# Design review: a minibinder against a ferric uptake regulator family protein

## The starting design and how it sat

The target was a ferric uptake regulator family protein from Aquisphaera giovannonii, and the sequence used may represent a single domain of it. The starting design was a minibinder of 82 residues. All structures and binding effects described here came from computation, not from experiment.

Target sequence: MPMFENELGKFRVLLALEGYRLTSIQGAVAQVAFAFPPPVSPRAVQSHLVRHFGMAVSLATICRTLARLRDWELIRLSPGPENDP

Starting design: MARRRRRRRSPKALRKRIRIGRPLLRKNSRAKPLALRRLRRVRARGGSGELAEEILQPAANLANIINFLEELIAEDEEELAA

Backbone model:
Amino acid sequence: MPMFENELGKFRVLLALEGYRLTSIQGAVAQVAFAFPPPVSPRAVQSHLVRHFGMAVSLATICRTLARLRDWELIRLSPGPENDP
Amino acid sequence: MARRRRRRRSPKALRKRIRIGRPLLRKNSRAKPLALRRLRRVRARGGSGELAEEILQPAANLANIINFLEELIAEDEEELAA
Repeated sequence: MPMFENELGKFRVLLALEGYRLTSIQGAVAQVAFAFPPPVSPRAVQSHLVRHFGMAVSLATICRTLARLRDWELIRLSPGPENDP
Repeated sequence: MARRRRRRRSPKALRKRIRIGRPLLRKNSRAKPLALRRLRRVRARGGSGELAEEILQPAANLANIINFLEELIAEDEEELAA
């Protein structure tokens, strides 16, 4: 069930303009990241991919993908600290 | 604040981005009227509800992607002309 098609479509366009294709791994990482409330933890994304998608993705790949999404302002919904004690 | 534009793309890089972007924009621009025509046919038959929504969502996504692509290409063309 494809969710966040608008955000994924923008990610695909931005990657294409840099000469890259959206891989299934990058797409899965992005969809999980779009669904997570901020702050988005790479380890939480990794666990979610294993548990719900059966995908083992390295933290390095996840961190790179998240950094790119953040730089392109596709994951920028962290307006402030919400971590109450 | 890390959104400073101190790193400019080379003219070669900008031309490459535009060469990729224009066909992509044309592809999405051709798909949108087809999706809208399907929606109009469903609505003309008095259709509403789930079928109309299934057709409406792809058309809205295409419109958003087209606008996004147009903005990106225009920015690159402006930078290339500077």

The binder laid two helices against a helical stretch of the target. From binder helix 2, Ile65 rested on target Gly9 and Lys10, Phe68 covered target Lys10, Val13 and Leu14, Leu69 met target Val13, and Leu72 lay against target Leu14 and Leu17. From binder helix 1, Arg17 and Ile20 both leaned on target Leu17. At the edge of this mostly hydrophobic patch, target Glu18 formed salt bridges with binder Arg17 and with Arg9, in a binder loop.

Each variant was made from the best design up to that point, called the current lead, and compared with it.

## The contacts around target Leu14, Leu17 and Glu18

The first variant carried p.Arg9Met, at the loop arginine that paired with target Glu18. Predicted affinity fell sharply, and the starting design remained the current lead. The binder could no longer be placed on the target with confidence. Methionine is long and flexible like arginine but has neither a charge nor a hydrogen-bond donor, so the loss of a polar partner for the glutamate was a likely cause.

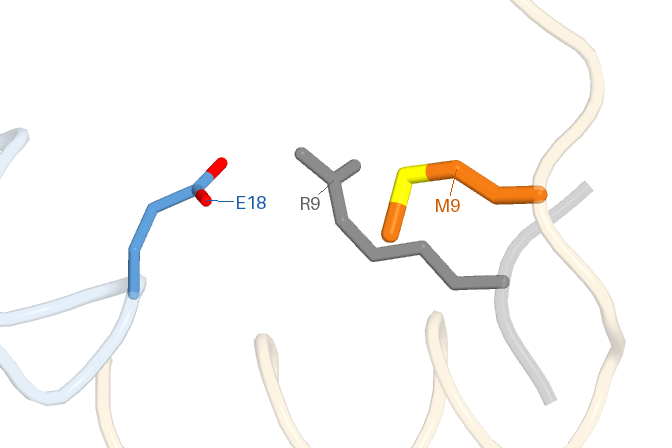
Close-up of p.Arg9Met with target Glu18, showing the old side chain in gray, the new one in orange and the target in blue. These views use one predicted model apiece and draw its polar contacts as dashes; the text goes by what most predictions agree on, which may be fewer bonds.

In helix 2, p.Leu72Met replaced the leucine that lay against target Leu14 and Leu17. The modelled interaction became much weaker, and the edit was dropped. No reliable binding arrangement emerged. Both residues are hydrophobic, which suggested that the branched shape of leucine mattered as well as its nonpolar character.

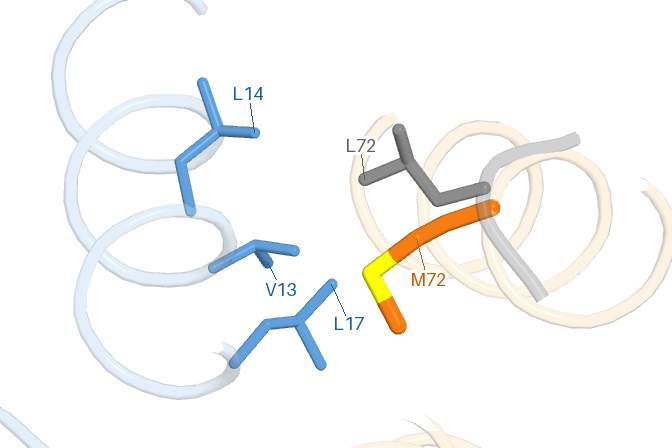
The p.Leu72Met variant laid onto the earlier design's pose, with target Val13, Leu14 and Leu17.

The edit p.Ile20Val shortened a helix 1 side chain that leaned on target Leu17. Predicted affinity was essentially unchanged, and the current lead kept its isoleucine. Valine still reached the same target leucine, probably because it retains the beta-branched, nonpolar shape while giving up only one carbon.

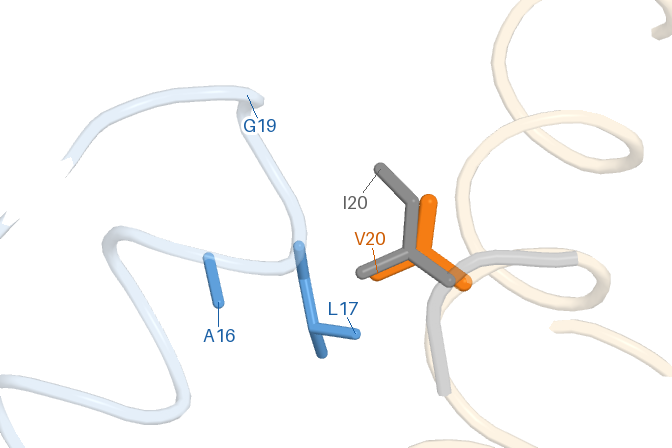
Close-up of p.Ile20Val beside target Ala16, Leu17 and Gly19.

With p.Leu72Glu, an acidic residue took the place of the binder leucine facing target Leu14 and Leu17. Predicted affinity decreased greatly, so the variant was set aside. The binder adopted a different pose, in which Glu72 had no consistent contact with the target. Burying a carboxylate against leucines strips away its water without supplying a partner, which may have disfavored the original arrangement.

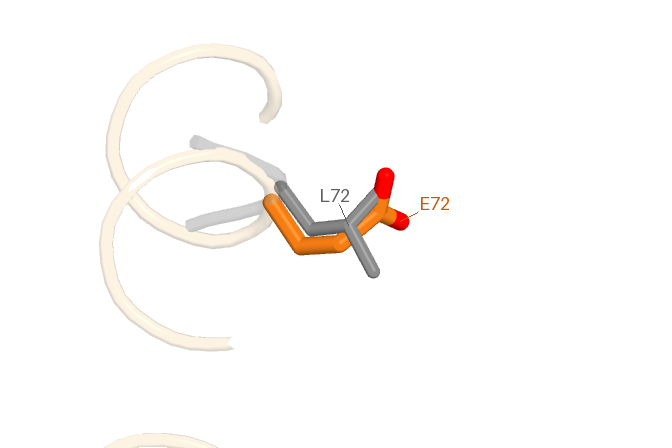
The site of p.Leu72Glu, with the old binder laid onto the new pose.

The edit p.Leu72Gln put a neutral amide at the same contact with target Leu14 and Leu17. The modelled interaction weakened, though less severely than with glutamate, and leucine stayed. Again the pose changed, and the new side chain found no stable partner. Charge was thus unlikely to be the whole problem, since methionine, glutamate and glutamine all lack leucine's branched hydrocarbon tip. The contacts did not explain why glutamine fared better than methionine.

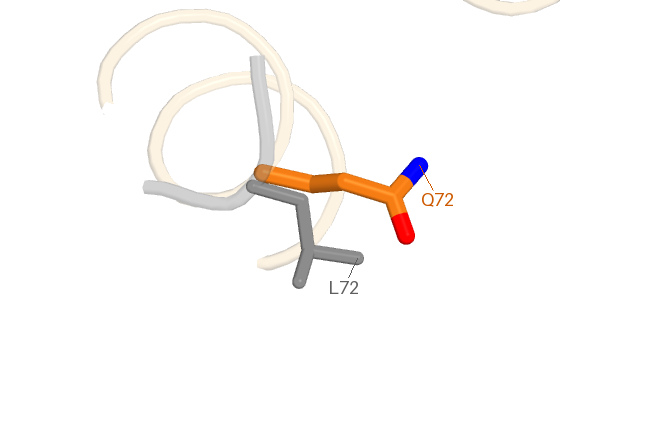
The site of p.Leu72Gln, with the old binder superimposed on the new pose.

One helical turn away, p.Phe68Asn exchanged the binder ring that covered target Lys10, Val13 and Leu14 for a small polar group. A large fall in predicted affinity followed, and the edit was not kept. The model gave no dependable placement for this binder. Asparagine was probably too short and too polar to cover the surface formed by the valine, the leucine and the hydrocarbon stem of the lysine.

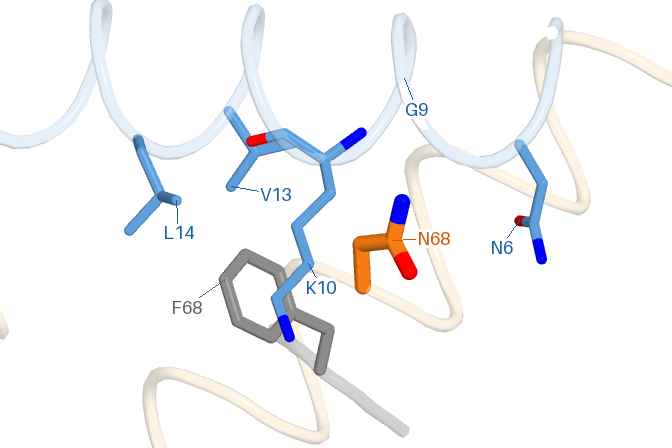
Close-up of p.Phe68Asn with target Asn6, Gly9, Lys10, Val13 and Leu14.

## The binder's N-terminal loop and helix 1

The edit p.Arg9Tyr placed an aromatic residue at the loop position that formed a salt bridge with target Glu18. Predicted affinity rose, and this variant became the current lead. Binder Tyr9 made a hydrogen bond to the same glutamate. Taken with the methionine result, this suggested that the position benefited from a hydrogen-bond donor but did not require a positive charge. The stiffer tyrosine may also have cost less to hold in place than arginine.

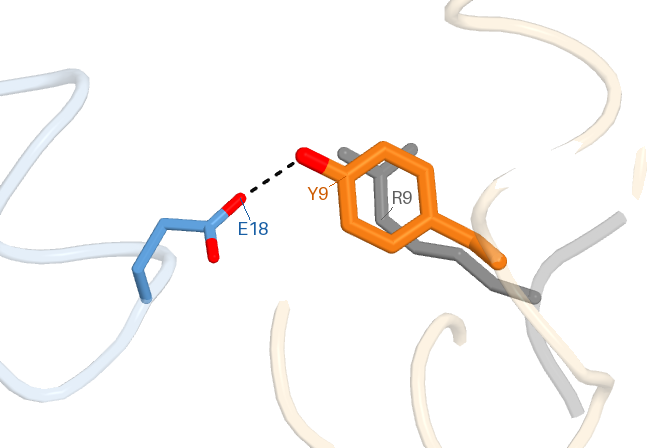
Close-up of p.Arg9Tyr beside target Glu18.

On the new Tyr9 background, p.Ala2Pro altered a loop residue that had no regular contact with the target. The modelled interaction stayed about as strong, and the edit was not adopted. The proline only grazed target Trp72 and Glu73, apparently too lightly to contribute.

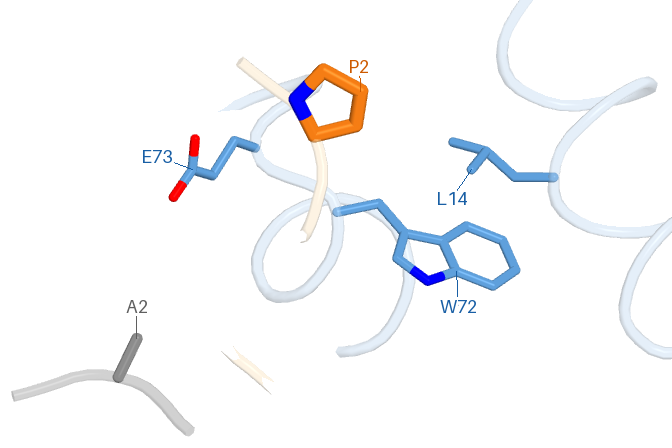
The site of p.Ala2Pro with target Leu14, Trp72 and Glu73, the old binder laid onto the new pose.

In helix 1, p.Leu24Phe enlarged a side chain that just brushed target Val13 and Ala16. Predicted affinity fell steeply, and the current lead was retained. No trustworthy pose was found, so the cause could only be inferred: the space beside the target helix may have accommodated leucine but not a rigid ring. A light contact does not necessarily mean there is room to grow.

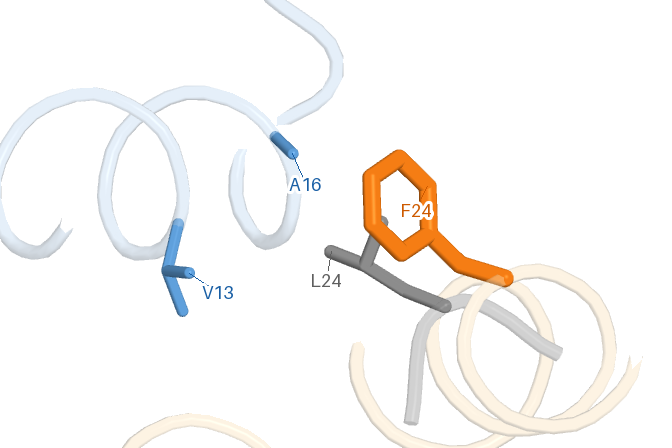
The p.Leu24Phe variant laid onto the earlier design's pose, with target Val13 and Ala16.

## Helix 2 and the periphery of the interface

Two helix 2 edits came together in p.Asn64Arg and p.Leu72His. Binder Asn64 had been in marginal contact with target Asn6, while Leu72 sat against target Leu14 and Leu17. The modelled interaction got weaker, and neither edit was carried forward. Arg64 still only skimmed target Asn6, and His72 kept the contact with target Leu14 but lost Leu17. A poorer fit of the flat, polar ring would agree with the other replacements of binder Leu72, although the effects of the two edits were not separated.

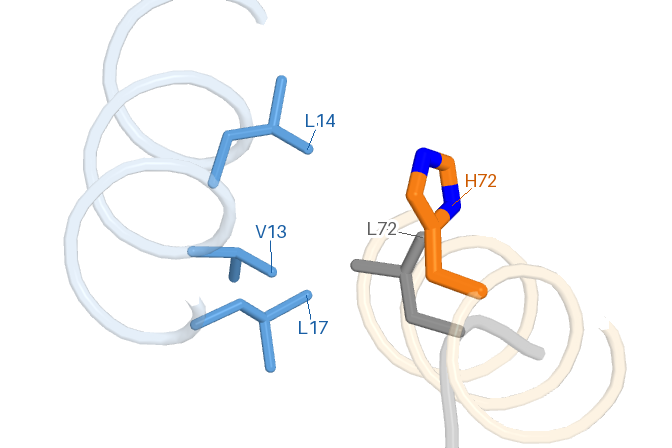
Close-up of p.Leu72His with target Val13, Leu14 and Leu17.

The next variant combined p.Pro33Arg in helix 1 with p.Glu79Gln in helix 2, at positions that had no sustained contact with the target. Predicted affinity increased, and both edits joined Tyr9 in the current lead. Neither new side chain engaged the target steadily, but elsewhere binder Asn61 gained a packing contact with target Asn6. Removing a proline can stabilize a helix, and both edits made the binder's net charge more positive, so an indirect effect was plausible. The contacts did not settle the cause, and neither edit could be credited alone.

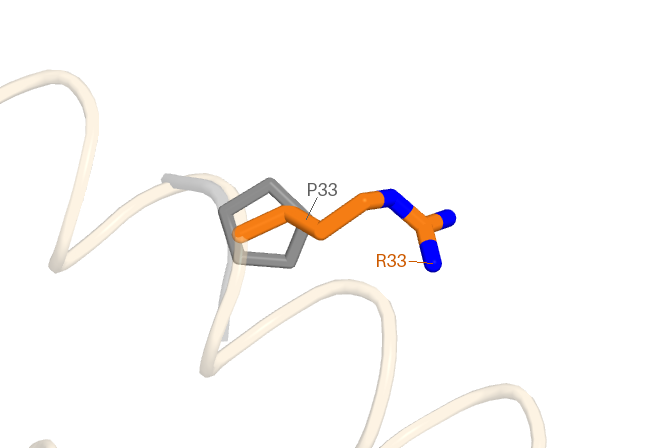
Close-up of p.Pro33Arg, with no target residue near enough to be drawn.

The edit p.Phe68Trp put a larger aromatic group where the binder's phenylalanine covered target Lys10, Val13 and Leu14. Predicted affinity decreased, and phenylalanine was kept. Tryptophan touched the same target residues, but binder Leu72 lost its hold on target Leu14 and Leu17, and binder Tyr9 lost its hydrogen bond to target Glu18. The extra bulk seemed to preserve the local contacts while displacing other parts of the interface.

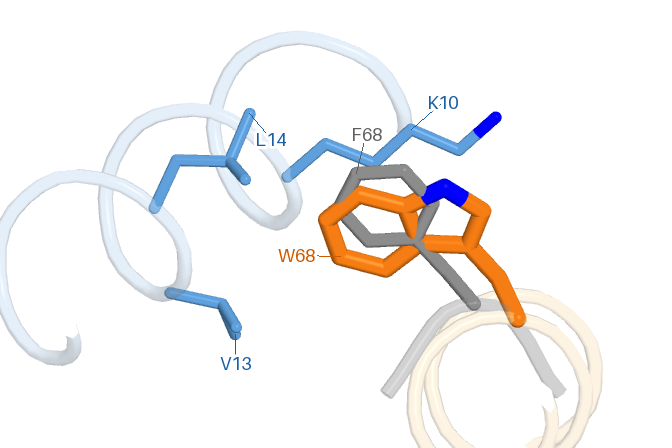
Close-up of p.Phe68Trp against target Lys10, Val13 and Leu14.

The pair p.Ala13Glu and p.Arg45Ala changed two helix 1 residues, neither of which touched the target consistently. Predicted affinity held about level, leaving the current lead in place. The new residues also lacked steady partners, and the packing of binder Asn61 against target Asn6 disappeared. That contact, like a modest shift in net charge, therefore appeared not to be decisive by itself.

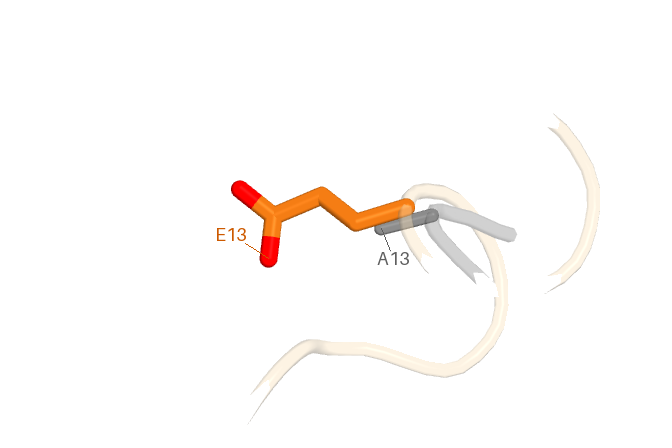
Close-up of p.Ala13Glu, with no target residue within drawing distance.

In the N-terminal loop, p.Met1Phe was paired with p.Arg5Gln. Binder Met1 had made a glancing contact with target Glu73, and binder Arg5 had no regular partner. The modelled interaction was neither appreciably stronger nor weaker, and the edits were left out. Neither replacement settled against the target, and binder Asn61 again lost its packing on target Asn6. As with the proline at position 2, this end of the binder seemed to contribute little.

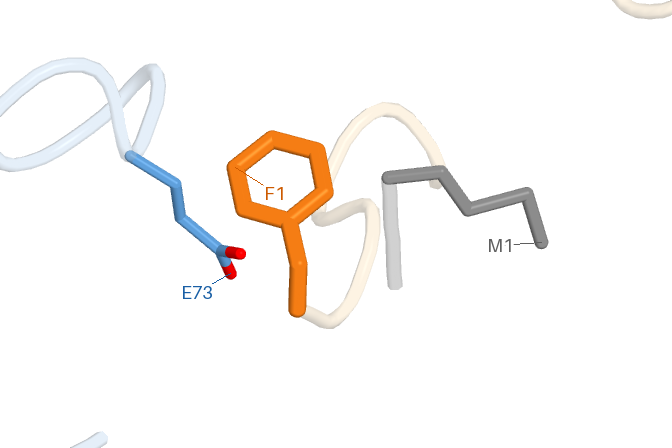
The site of p.Met1Phe with target Glu73, the old binder laid onto the new pose.

## Along the target helix from Glu5 to Glu18

With p.Phe68Ile, an aliphatic side chain replaced the binder ring spanning target Lys10, Val13 and Leu14. Predicted affinity fell by a wide margin, and the edit was discarded. Isoleucine reached only target Lys10. Binder Asn64 gained packing against target Asn6, but binder Asn61 lost its hydrogen bond to that residue's backbone, and binder Ile65 lost contact with target Lys10. Alongside asparagine and tryptophan, this pointed to a site that favored the particular reach and size of a phenyl ring.

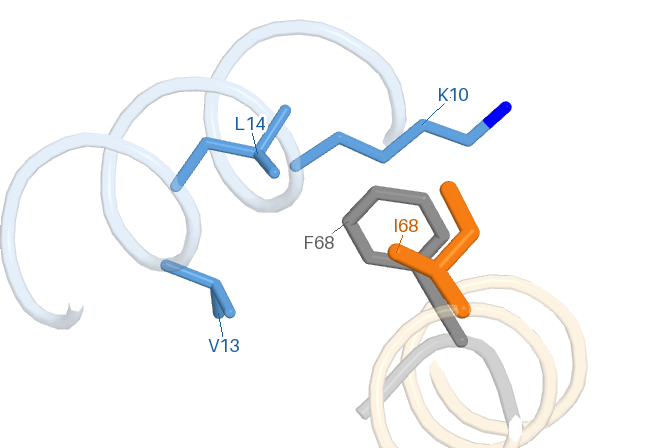
Close-up of p.Phe68Ile with target Lys10, Val13 and Leu14.

Another variant joined p.Tyr9Ile with p.Leu69Glu. In the current lead, Tyr9 donated a hydrogen bond to target Glu18, and Leu69 by then rested on target Leu17. The modelled interaction became far weaker, and both edits were rejected. The binder took up a different pose, with neither new residue in lasting contact. Losing the donor and putting a charge on the hydrophobic face were both plausible causes, but their shares could not be told apart.

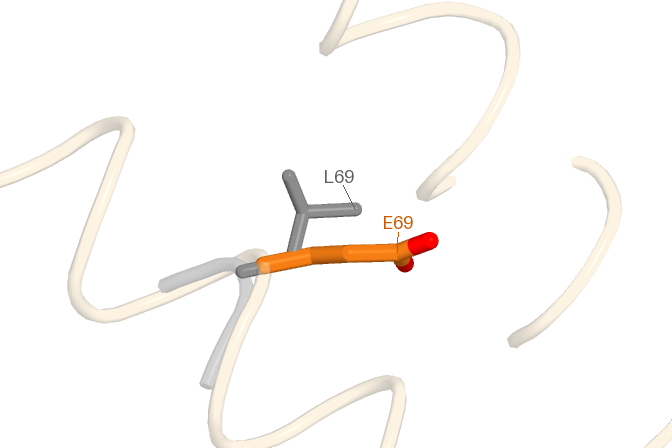
The site of p.Leu69Glu, with the old binder overlaid on the new pose.

The edits p.Asn61Gly and p.Asn64Arg were made together in helix 2. Binder Asn61 had packed against target Glu5 and Asn6 and formed a hydrogen bond to the backbone of the latter, which binder Asn64 touched only faintly. Predicted affinity decreased, and both asparagines stayed. Gly61 scarcely reached target Asn6, whereas Arg64 now lay against it and hydrogen-bonded to it. These new contacts apparently did not make up for those lost, and glycine may also have loosened the helix. Because p.Asn64Arg was never tried alone, its own effect remained unknown.

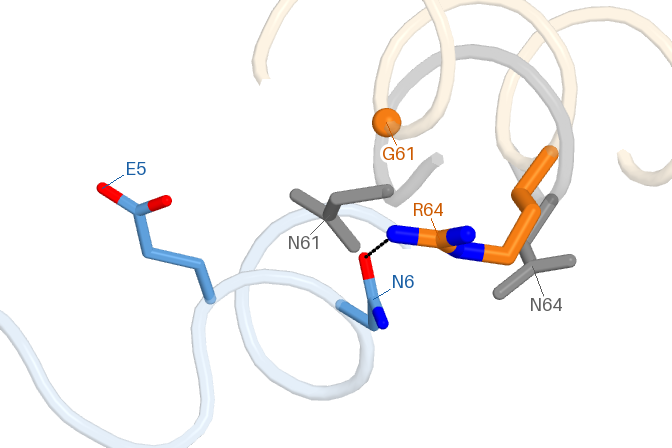
Close-up of p.Asn61Gly and p.Asn64Arg with target Glu5 and Asn6.

In helix 1, p.Arg17Trp and p.Ile20Trp replaced two residues that leaned on target Leu17, the arginine also forming a salt bridge with target Glu18. There was a large decrease in predicted affinity, and the current lead stood. The model could not settle on a convincing complex. Two indole rings may have overcrowded the space around target Leu17, and the salt bridge was no longer possible, but neither edit was isolated.

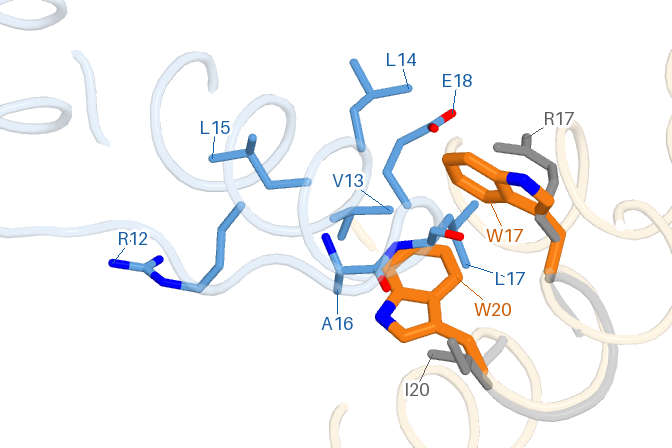
The variant with p.Arg17Trp and p.Ile20Trp laid onto the earlier design's pose, with target residues Arg12 through Glu18.

## The whole interface

The best design overall carried p.Arg9Tyr, p.Pro33Arg and p.Glu79Gln. Its predicted affinity was far higher than that of the starting design, and its interface was modelled with confidence.

Final design: MARRRRRRYSPKALRKRIRIGRPLLRKNSRAKRLALRRLRRVRARGGSGELAEEILQPAANLANIINFLEELIAEDEEQLAA

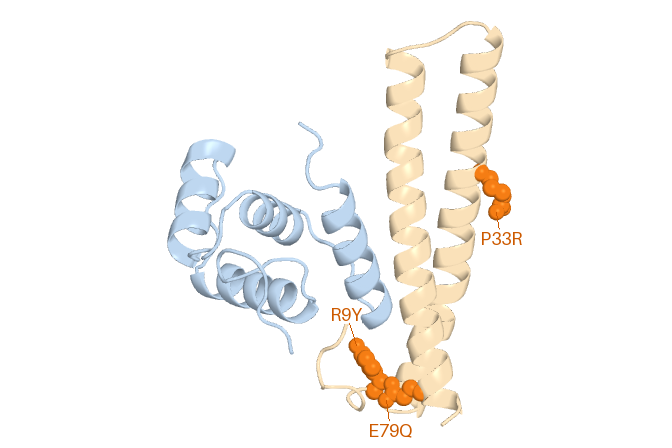
The whole final complex, with the target in pale blue, the binder in pale orange and the side chains from p.Arg9Tyr, p.Pro33Arg and p.Glu79Gln as orange spheres.

The predictions favored a closely fitted hydrophobic surface over target Gly9, Lys10, Val13, Leu14 and Leu17. On binder helix 2, they preferred phenylalanine at position 68 and leucine at 72 to every alternative tried, with Ile65 and Leu69 completing that face. On helix 1, they accepted isoleucine or valine at position 20 and preferred leucine to phenylalanine at 24, which packed against target Val13 in the final design.

At the ends of this patch, the predictions favored polar partners: binder Tyr9 as a hydrogen-bond donor and Arg17 as a countercharge for target Glu18, and binder Asn61 beside target Glu5 and Asn6. Support for Arg17 and Asn61 was less direct, since each was changed only in a pair. The same caution applied to binder Arg33 and Gln79, which were favored together despite having no steady target contact.

The predictions argued against polar or charged residues on the hydrophobic face, larger rings where the packing was already close, and side chains at binder position 9 that offered target Glu18 no polar partner. Even among nonpolar residues, they favored matching the shape of the site over simply keeping it hydrophobic.